# Tuning a minibinder against glutamyl-Q tRNA(Asp) synthetase

The target is glutamyl-Q tRNA(Asp) synthetase from Neisseria meningitidis serogroup B: MYTGRFAPSPTGLLHIGSLLTAVASYADARAHGGKWLIRMEDLDPPREMPGAASHILHTLEAFGFEWDGEVAYQSRRYALYEETLCRLKTAGLVYPCHCSRKDWQAGARRGADGFVYNGRCRHPGQRPALQGKQPAWRIRVPDRIIGFSDGIVGGYAQNLARDIGDFVLLRADGYWAYQLAVVADDAEQGVTHIVRGQDLLVSTPRQIYLQQCLDVPTPQYAHLPLLTNAQGQKWSKQTLAPALDLNRREQLLRQVFRYLKLPEAPETDRPAELLDWAVAHWDMDKVPKHAVTAP

The starting design is an 86-residue minibinder: SIPESFGEVTRQPVSFLKANGISQEEMEKWAKGFFKDFIDEDDLDEEEQKLLDLFLEFVRAYAKDPNSERAKELEQEFIEKLKKYQ

The two are predicted to dock like this:
Amino acid sequence: MYTGRFAPSPTGLLHIGSLLTAVASYADARAHGGKWLIRMEDLDPPREMPGAASHILHTLEAFGFEWDGEVAYQSRRYALYEETLCRLKTAGLVYPCHCSRKDWQAGARRGADGFVYNGRCRHPGQRPALQGKQPAWRIRVPDRIIGFSDGIVGGYAQNLARDIGDFVLLRADGYWAYQLAVVADDAEQGVTHIVRGQDLLVSTPRQIYLQQCLDVPTPQYAHLPLLTNAQGQKWSKQTLAPALDLNRREQLLRQVFRYLKLPEAPETDRPAELLDWAVAHWDMDKVPKHAVTAP
Amino acid sequence: SIPESFGEVTRQPVSFLKANGISQEEMEKWAKGFFKDFIDEDDLDEEEQKLLDLFLEFVRAYAKDPNSERAKELEQEFIEKLKKYQ
């Protein structure tokens, strides 16, 4: 059964880019007669905006969204992440890292998503002294290409060793890394289809590798185009992406429909009817592959 | 690019937190985490710590009175110093 999800982080309020993702993931799920889940990715409490998680849910309701089951919160799922890491430890795939971020990043080369870890702590005899904290935990990545066919972008691949490096699953400060949590949750929740923003395309081969290591299914992926302002900057909390104005719900939904290449819906003042229109006319093949400029 | 979006990006969350009755302690905790969006470092050096202290002073002034000249001055000082740092 098709199971999709929308997985916002409560580090801010929803904006037009997150509305686009919510509409597309919802429409794809409902067009297939599937489930649409909500997962609150509250994995980094120091950066969490108090009240944002509740506000996000109220915003989704105001826009006419209905989700299946109870909302999952990553902050309540640490036991799952610990179990998942333990499985990888037992398989010999992870190692403790004693390196400080500043020290190892000095002189490090850049890869596809930030600096590439040099692998020092792969070798127990090379690990520096632990500085009174617990270690981070990194997964050994293979020197091979991992690729997939994205429903929107098409073929995408990385060599994990060259492009990414051994990446963190558990941070030294004790917080779980996104890459582990998202894979563990999607597998446990039975997610079959992931429709999300292209800012996460670069993370996908790492997540596929983790799925392979854990012997869990790989979902189908589709990465939505990013919205950019007139200067080509991504809409985000740092680039002046205002929170959604609930007095403009119809206008904002119609704006998102145009970005997604949906036909113009009939006049209505009920957001749920607009979402039903999006479901009825949903066609992933029409979604743009490249960034969309939003005024 | 960060300076071009600073005003709304910073003021909107502070206004939201104030409207929801968040304590001064919780607002400063949030602000320290939010600061990583400007300077994503776990261990701040002396210059970076001064930028964080200035950011916290802005958040306090803005939360007290969004229209104050003090909050506007702190915002402009932070933006100017952040640009020079980067």

The site includes a target stretch from Pro45 to Gly51, with nearby Thr11, Leu13 and His55, a loop around Leu240, and the basic pair Arg101 and Lys102. The binder's first helix touches both the Leu240 loop and target Met49 and Pro50. Its second helix also meets those two residues, and an acidic binder loop reaches the basic pair.

All structures and outcomes here come from computation, not measurement. Each variant is compared with the parent sequence, meaning the best design so far, and every replacement is in the binder.

## Ser1→Asp, Asp42→Glu and Leu44→Phe

Q: Binder Asp42 forms a salt bridge with target Arg101, while Ser1 and Leu44 have no lasting contact. What is the expected affinity change for the Ser1→Asp, Asp42→Glu and Leu44→Phe variant?

A: None to speak of, so the parent sequence stays. Glu42 only grazes target Arg101 and Phe44 grazes target Lys102, against which binder Glu41 now rests. The salt bridge may matter little, or the new contacts may offset its loss.

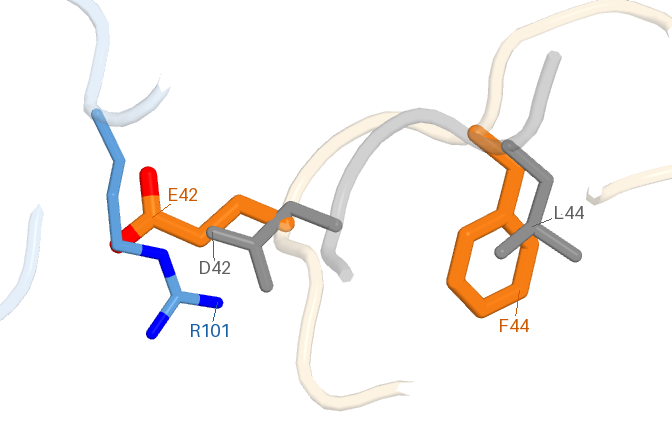
Asp42→Glu and Leu44→Phe near target Arg101, with old side chains gray, new ones orange and target residues blue. Only one of the repeated predictions is pictured each time, with dashes for its possible hydrogen bonds; some don't hold up in repeat predictions, and the text doesn't count them.

## Ser5→Asp, Gln12→Ser and Asp45→Glu

Q: Binder Gln12 hydrogen-bonds to the backbone of target Ala243, Asp45 brushes target Lys102, and Ser5 has no regular partner. In the computational model, do Ser5→Asp, Gln12→Ser and Asp45→Glu tighten or loosen the complex?

A: They loosen the modelled complex greatly and are dropped. No reliable binding arrangement emerges. Serine may be too short to keep Gln12's hydrogen bond, but the three effects cannot be separated.

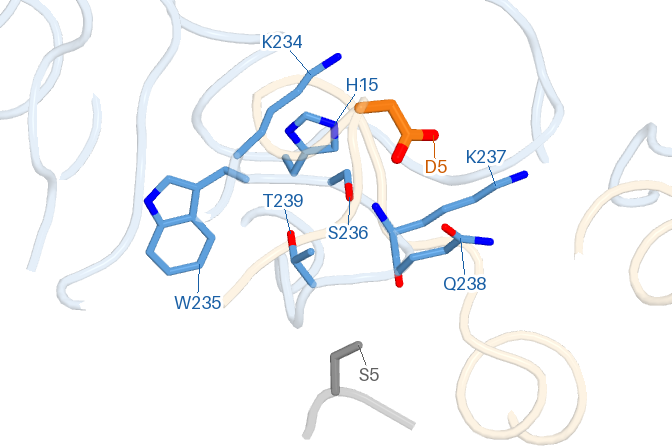
Ser5→Asp laid onto the parent's pose, with target His15 and Lys234 through Thr239.

## Ile2→Glu, Ser5→Gln and Pro13→Asn

Q: Binder Pro13 lies against target Met49, while Ile2 and Ser5, also in the first helix, make no consistent contact. Assume Ile2→Glu, Ser5→Gln and Pro13→Asn are introduced. Is binding predicted to drop?

A: No, it's predicted to rise sharply, and this becomes the parent sequence. Gln5 rests on target Leu240 and hydrogen-bonds to its backbone, Asn13 keeps the Met49 contact, and Glu2 skims target Ser236. Among other gains, binder Asp40 pairs with target Lys237. Glutamine's reach may help, as may removing a proline from a helix, though no single replacement can take the credit.

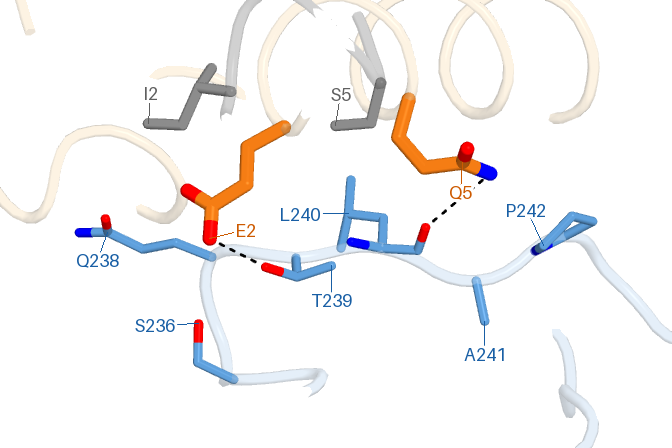
Ile2→Glu and Ser5→Gln with target Ser236 and Gln238 through Pro242.

## Trp30→Tyr

Q: Trp30, in the binder's second helix, sits against target Met49 and Pro50. Is Trp30→Tyr something I'd regret ordering, binding-wise?

A: No, it improves predicted binding and joins the parent sequence. Tyr30 lies along target Arg47 through Pro50 and hydrogen-bonds to the backbone of target Thr11. A ring tipped with a hydroxyl seems to suit this spot, enough to outweigh the salt bridges lost by binder Asp40 and Asp42.

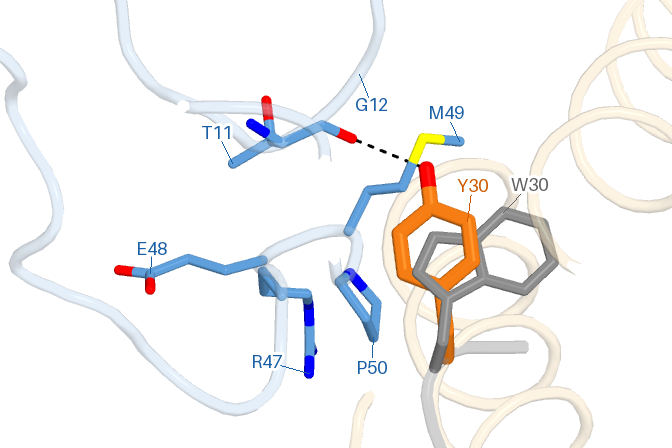
Trp30→Tyr with target Thr11, Gly12 and Arg47 through Pro50.

## Glu8→Lys, Val9→His and Lys36→Leu

Q: Binder Val9 rests on target Leu240, while Glu8 and Lys36 lightly touch target Pro242 and Arg47, respectively. What is the expected affinity change for Glu8→Lys, Val9→His and Lys36→Leu?

A: A decrease, so the parent sequence stands. His9 still meets Leu240 and Leu36 still brushes Arg47, but Lys8 has no stable contact. Binder Asp42 regains target Arg101, while binder Gln12 loses target Pro242 and Ala243, and binder Phe38 loses Leu240. The bulkier histidine may disturb the fit along this loop.

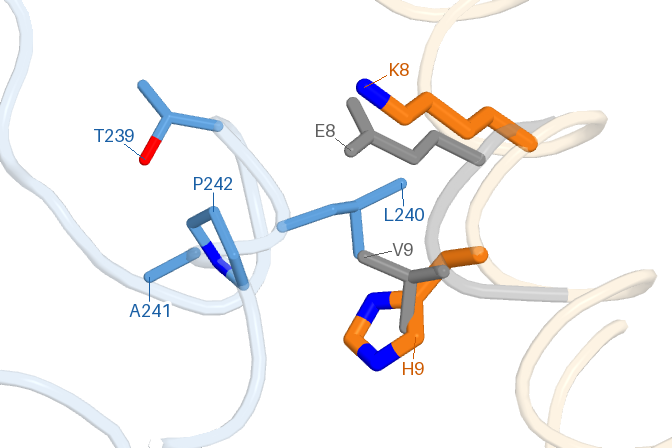
Val9→His and Glu8→Lys with target Thr239 through Pro242.

## Phe6→Gly, Tyr30→Ser and Phe34→Ile

Q: Binder Phe6 contacts target Leu240, Tyr30 links target Thr11 with Arg47 through Pro50, and Phe34 grazes target Thr239. In the model, do Phe6→Gly, Tyr30→Ser and Phe34→Ile tighten or loosen the complex?

A: They loosen the modelled complex severely and are discarded. The binder cannot be placed with confidence. Removing three aromatic rings probably strips away much of the packing surface, and glycine may also weaken the first helix.

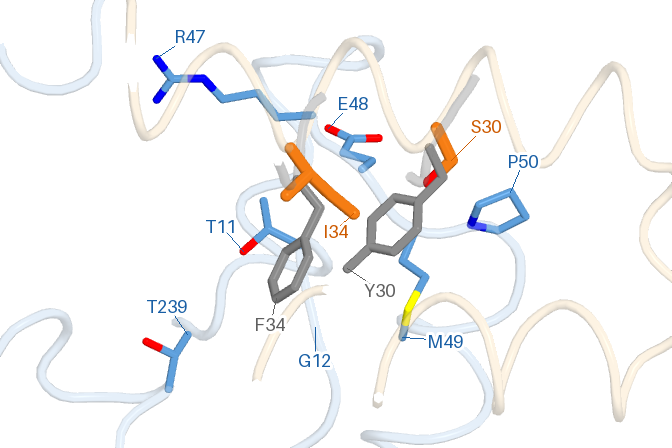
Tyr30→Ser and Phe34→Ile with target Thr11, Gly12, Arg47 through Pro50, and Thr239.

## Lys29→Arg and Phe34→Gln

Q: In the binder's second helix, Lys29 has no settled contact and Phe34 only skims target Thr239. Assume Lys29→Arg and Phe34→Gln are introduced. Is binding predicted to drop?

A: No, it's predicted to rise, and both enter the parent sequence. Arg29 hydrogen-bonds to the backbone of target Pro45, Pro46 and Glu48, while Gln34 brushes target Thr11, Gln238 and Thr239. Binder Phe6 switches from target Leu240 to Thr239, and Tyr30 gives up target Pro50. Arginine can donate hydrogen bonds to several carbonyls at once, a plausible explanation, though it is not tested alone.

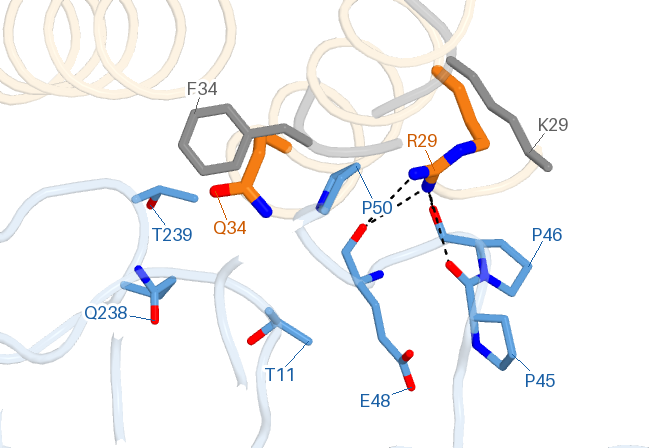
Lys29→Arg and Phe34→Gln with target Thr11, Pro45, Pro46, Glu48, Pro50, Gln238 and Thr239.

## Gln12→Glu, Asn13→Thr and Tyr30→Phe

Q: Binder Gln12 holds target Pro242 and Ala243, Asn13 meets target Met49, and Tyr30 hydrogen-bonds to target Thr11. Would I regret ordering Gln12→Glu, Asn13→Thr and Tyr30→Phe?

A: Probably; predicted binding gets much worse, and none is kept. Thr13 retains Met49 and Phe30 lies along target Arg47 through Pro50, but the Thr11 bond is gone and Glu12 disengages. Neither phenylalanine's ring nor a charged glutamate side chain can donate a hydrogen bond, so the lost backbone bonds are a likely cause.

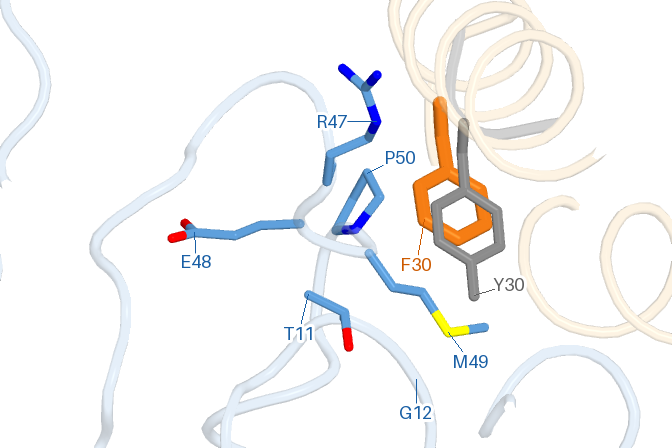
Tyr30→Phe with target Thr11, Gly12 and Arg47 through Pro50.

## Asp42→Asn

Q: In the current parent sequence, loop residue Asp42 forms a salt bridge with target Arg47. What is the expected affinity change for the Asp42→Asn variant?

A: Essentially none, and Asp42 stays. The neutral Asn42 rests against target Arg101 instead, suggesting that a charge here contributes little.

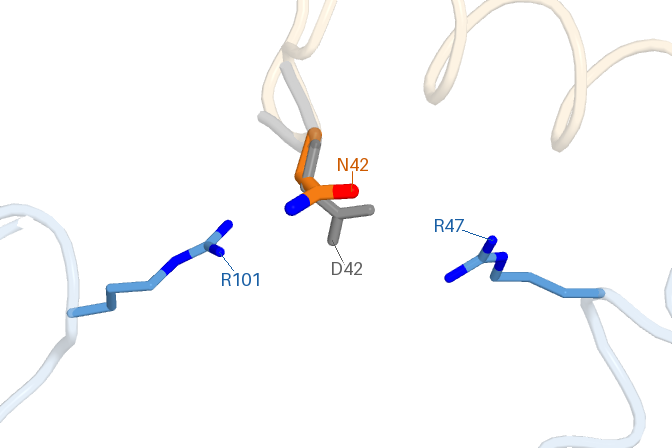
Asp42→Asn with target Arg47 and Arg101.

## Val9→Asp and Arg29→His

Q: Binder Val9 nestles against target Thr239, Leu240 and Ala241, and Arg29 bonds to the backbone of target Pro45, Pro46 and Glu48. In the model, do Val9→Asp and Arg29→His tighten or loosen the complex?

A: They loosen the modelled complex greatly, so neither is kept. The binder shifts, leaving Asp9 only grazing target Lys237 through Thr239 and His29 grazing target Pro46. A charge is probably costly where valine packs, and histidine lacks arginine's reach; either or both could be responsible.

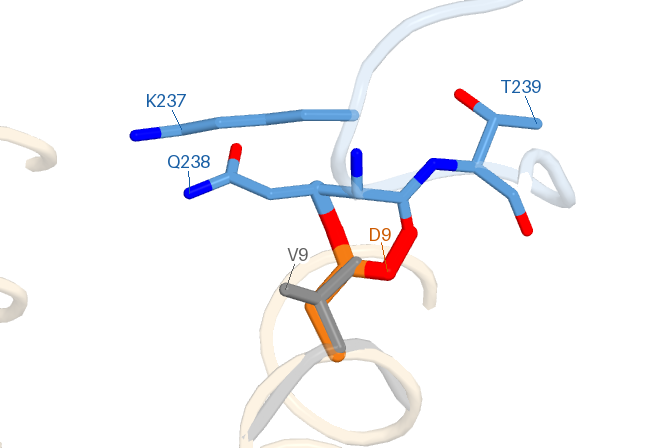
Val9→Asp with target Lys237, Gln238 and Thr239, the old binder laid onto the new pose.

## Leu17→Arg

Q: Leu17, in the binder's first helix, lies against target Met49 and Pro50. Assume Leu17→Arg is introduced. Is binding predicted to drop?

A: Yes, it's predicted to drop steeply, and Leu17 stays. There is no trustworthy pose to inspect, but a long, charged side chain is probably a poor partner for these nonpolar residues.

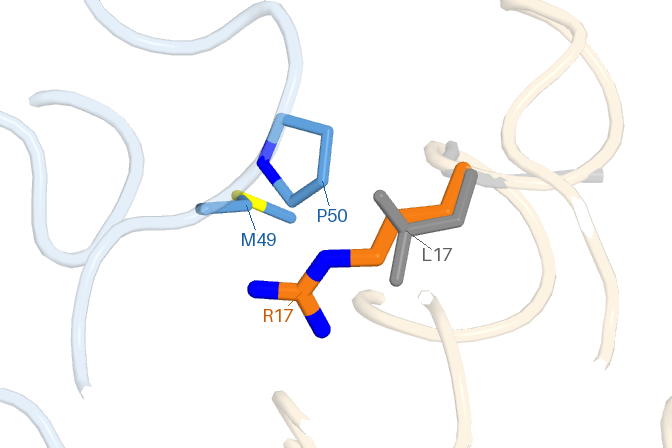
Leu17→Arg laid onto the parent's pose, with target Met49 and Pro50.

## Gln5→Gly, Tyr30→Leu and Gly33→Ser

Q: Binder Gln5 and Tyr30 bond to the backbone of target Leu240 and Thr11, respectively, and Gly33 brushes target Arg47. Would I regret ordering Gln5→Gly, Tyr30→Leu and Gly33→Ser?

A: Probably; computed binding gets worse, and the parent sequence stands. All three new residues touch the target only faintly. Binder Phe16 gains target Ala52, but Leu17 loses target Pro50 and Arg29 loses its bonds to target Pro45 and Glu48. The loss of packing and backbone bonds likely explains the decline.

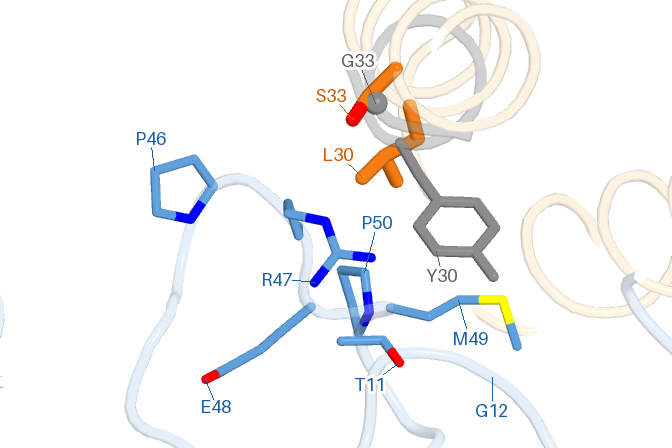
Tyr30→Leu and Gly33→Ser with target Thr11, Gly12 and Pro46 through Pro50.

## Tyr30→Leu

Q: Binder Tyr30 bonds to target Thr11 and lies along target Arg47 through Met49. What is the expected affinity change for Tyr30→Leu alone?

A: A large decrease, so Tyr30 stays. Leu30 merely skims target Pro46, Glu48 and Pro50, while binder Leu17 loses Pro50 and binder Arg29 loses its Glu48 bond. Tyrosine thus appears to support its neighbours' contacts too. The contacts do not explain why the preceding variant, which also carries Leu30, suffers less.

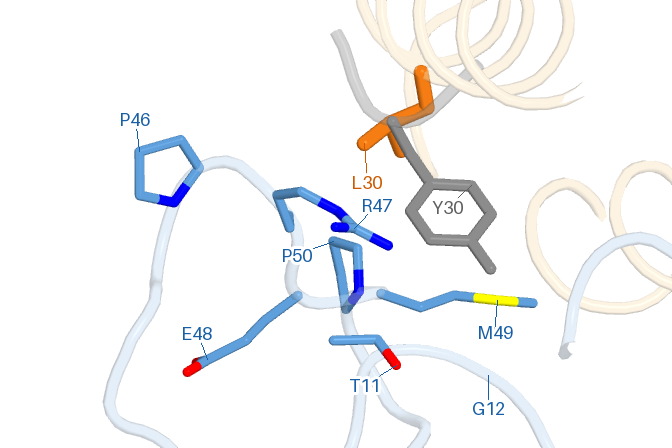
Tyr30→Leu with target Thr11, Gly12 and Pro46 through Pro50.

## Tyr30→Phe and Asp37→Gln

Q: In the binder's second helix, Tyr30 bonds to target Thr11 and Asp37 forms a salt bridge with target Arg47. In the model, do Tyr30→Phe and Asp37→Gln tighten or loosen the complex?

A: They loosen the modelled complex and are dropped. Phe30 still contacts target Thr11, Glu48 and Met49, without the hydrogen bond, and Gln37 rests on target Thr239. The missing hydroxyl, the missing salt bridge or both may account for this.

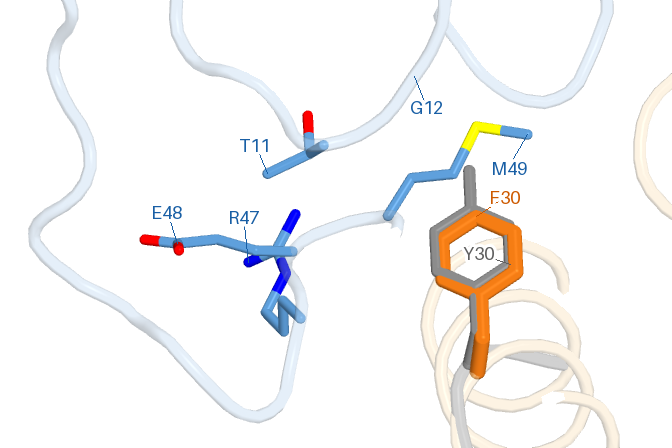
Tyr30→Phe with target Thr11, Gly12 and Arg47 through Met49.

## Asp42→Glu

Q: Binder Asp42 pairs with target Arg47. Assume Asp42→Glu is introduced alone. Is binding predicted to drop?

A: No, it's predicted to stay level, and the parent sequence is unchanged. Glu42 makes the same salt bridge, so the loop seems able to absorb the extra length.

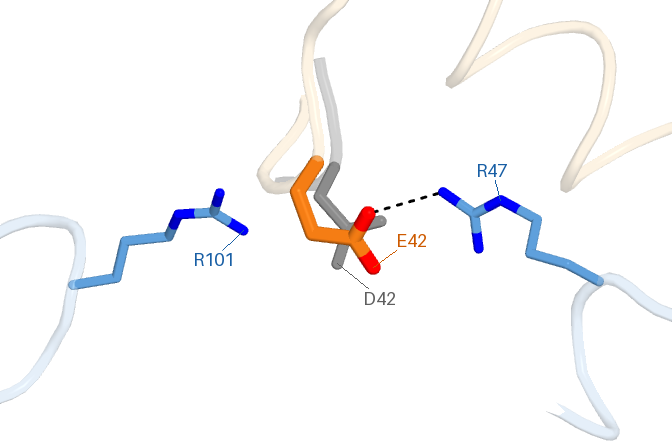
Asp42→Glu with target Arg47 and Arg101.

## Ala19→Lys

Q: Ala19, in the binder's first helix, has no persistent contact with the target. Is Ala19→Lys something I'd regret ordering, binding-wise?

A: Not really; predicted binding is about the same, and Ala19 stays. Lys19 finds no partner either, presumably because this position lies outside the interface.

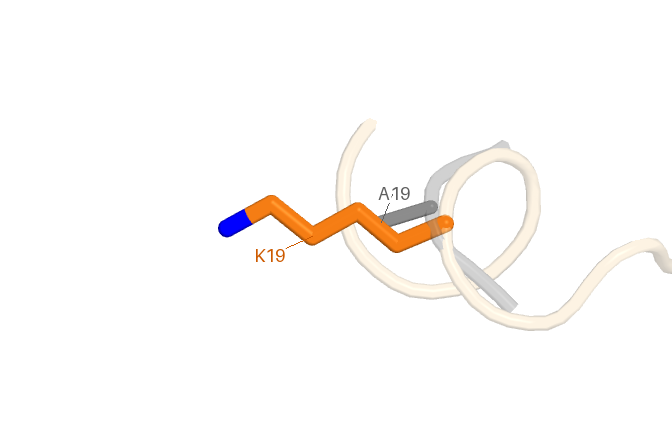
Ala19→Lys, with no target residue close enough to be drawn.

## Phe6→Tyr, Val9→Ala and Asp42→Asn

Q: Binder Phe6 meets target Thr239, Val9 covers target Thr239 through Ala241, and Asp42 pairs with target Arg47. What is the expected affinity change for Phe6→Tyr, Val9→Ala and Asp42→Asn?

A: A large decrease, and none is kept. Tyr6 and Ala9 both rest on target Leu240, but binder Gln5 loses its bond to that residue's backbone. New hydrogen bonds from binder Asn42 and Gln34 to Arg47 do not compensate. Since Asp42→Asn alone is neutral, the first-helix replacements are the likelier cause, perhaps because alanine covers less of the loop.

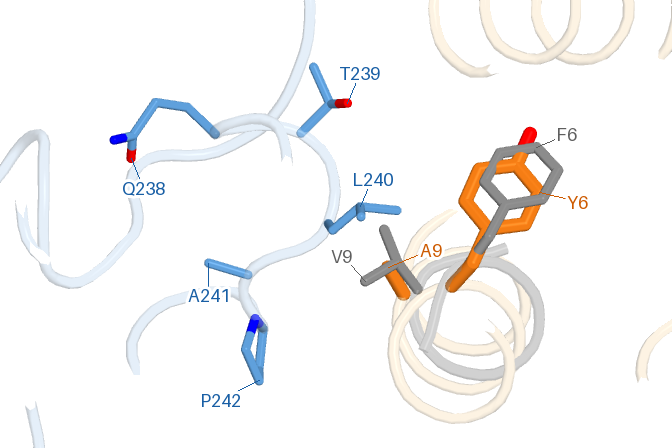
Val9→Ala and Phe6→Tyr with target Gln238 through Pro242.

## What this target wants from a binder

The best design comes from the Lys29→Arg and Phe34→Gln variant, which also carries Ile2→Glu, Ser5→Gln, Pro13→Asn and Trp30→Tyr. It is predicted to bind far better than the start, with a confidently modelled interface.

Its sequence is: SEPEQFGEVTRQNVSFLKANGISQEEMERYAKGQFKDFIDEDDLDEEEQKLLDLFLEFVRAYAKDPNSERAKELEQEFIEKLKKYQ

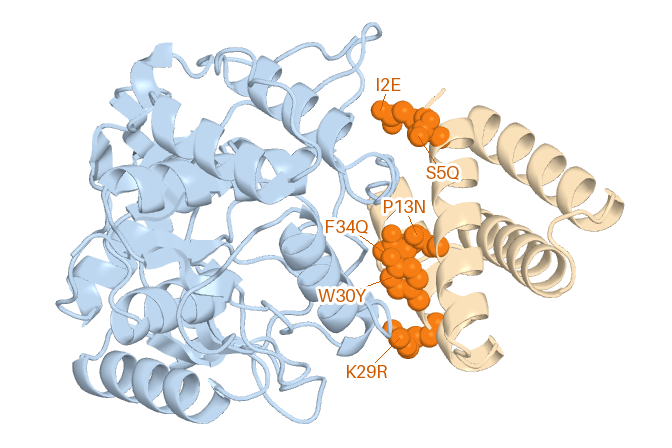
The whole final complex, with the target pale blue, the binder pale orange and side chains that differ from the start as orange spheres.

Around target Pro45 through Pro50, the predictions favor packing combined with hydrogen bonds to the backbone. The clearest case is tyrosine at binder position 30, which also reaches target Thr11 and outperforms tryptophan and leucine. Binder Arg29 bonds to this stretch and Asp37 pairs with target Arg47, though neither is tested alone. Nonpolar binder Phe16, Leu17 and Ile22 cover target Met49 and Pro50.

Along the target's Leu240 loop, the predictions favor glutamines at binder positions 5 and 12 for backbone bonds, with Val9, Phe6 and Phe38 supplying packing. That advice rests on contacts and combined replacements.

The predictions argue against arginine at binder position 17 and leucine at 30 and, less directly, against removing Tyr30's hydroxyl or making position 9 charged, bulkier or smaller. The replacements tried at binder positions 19 and 42 offer no predicted gain.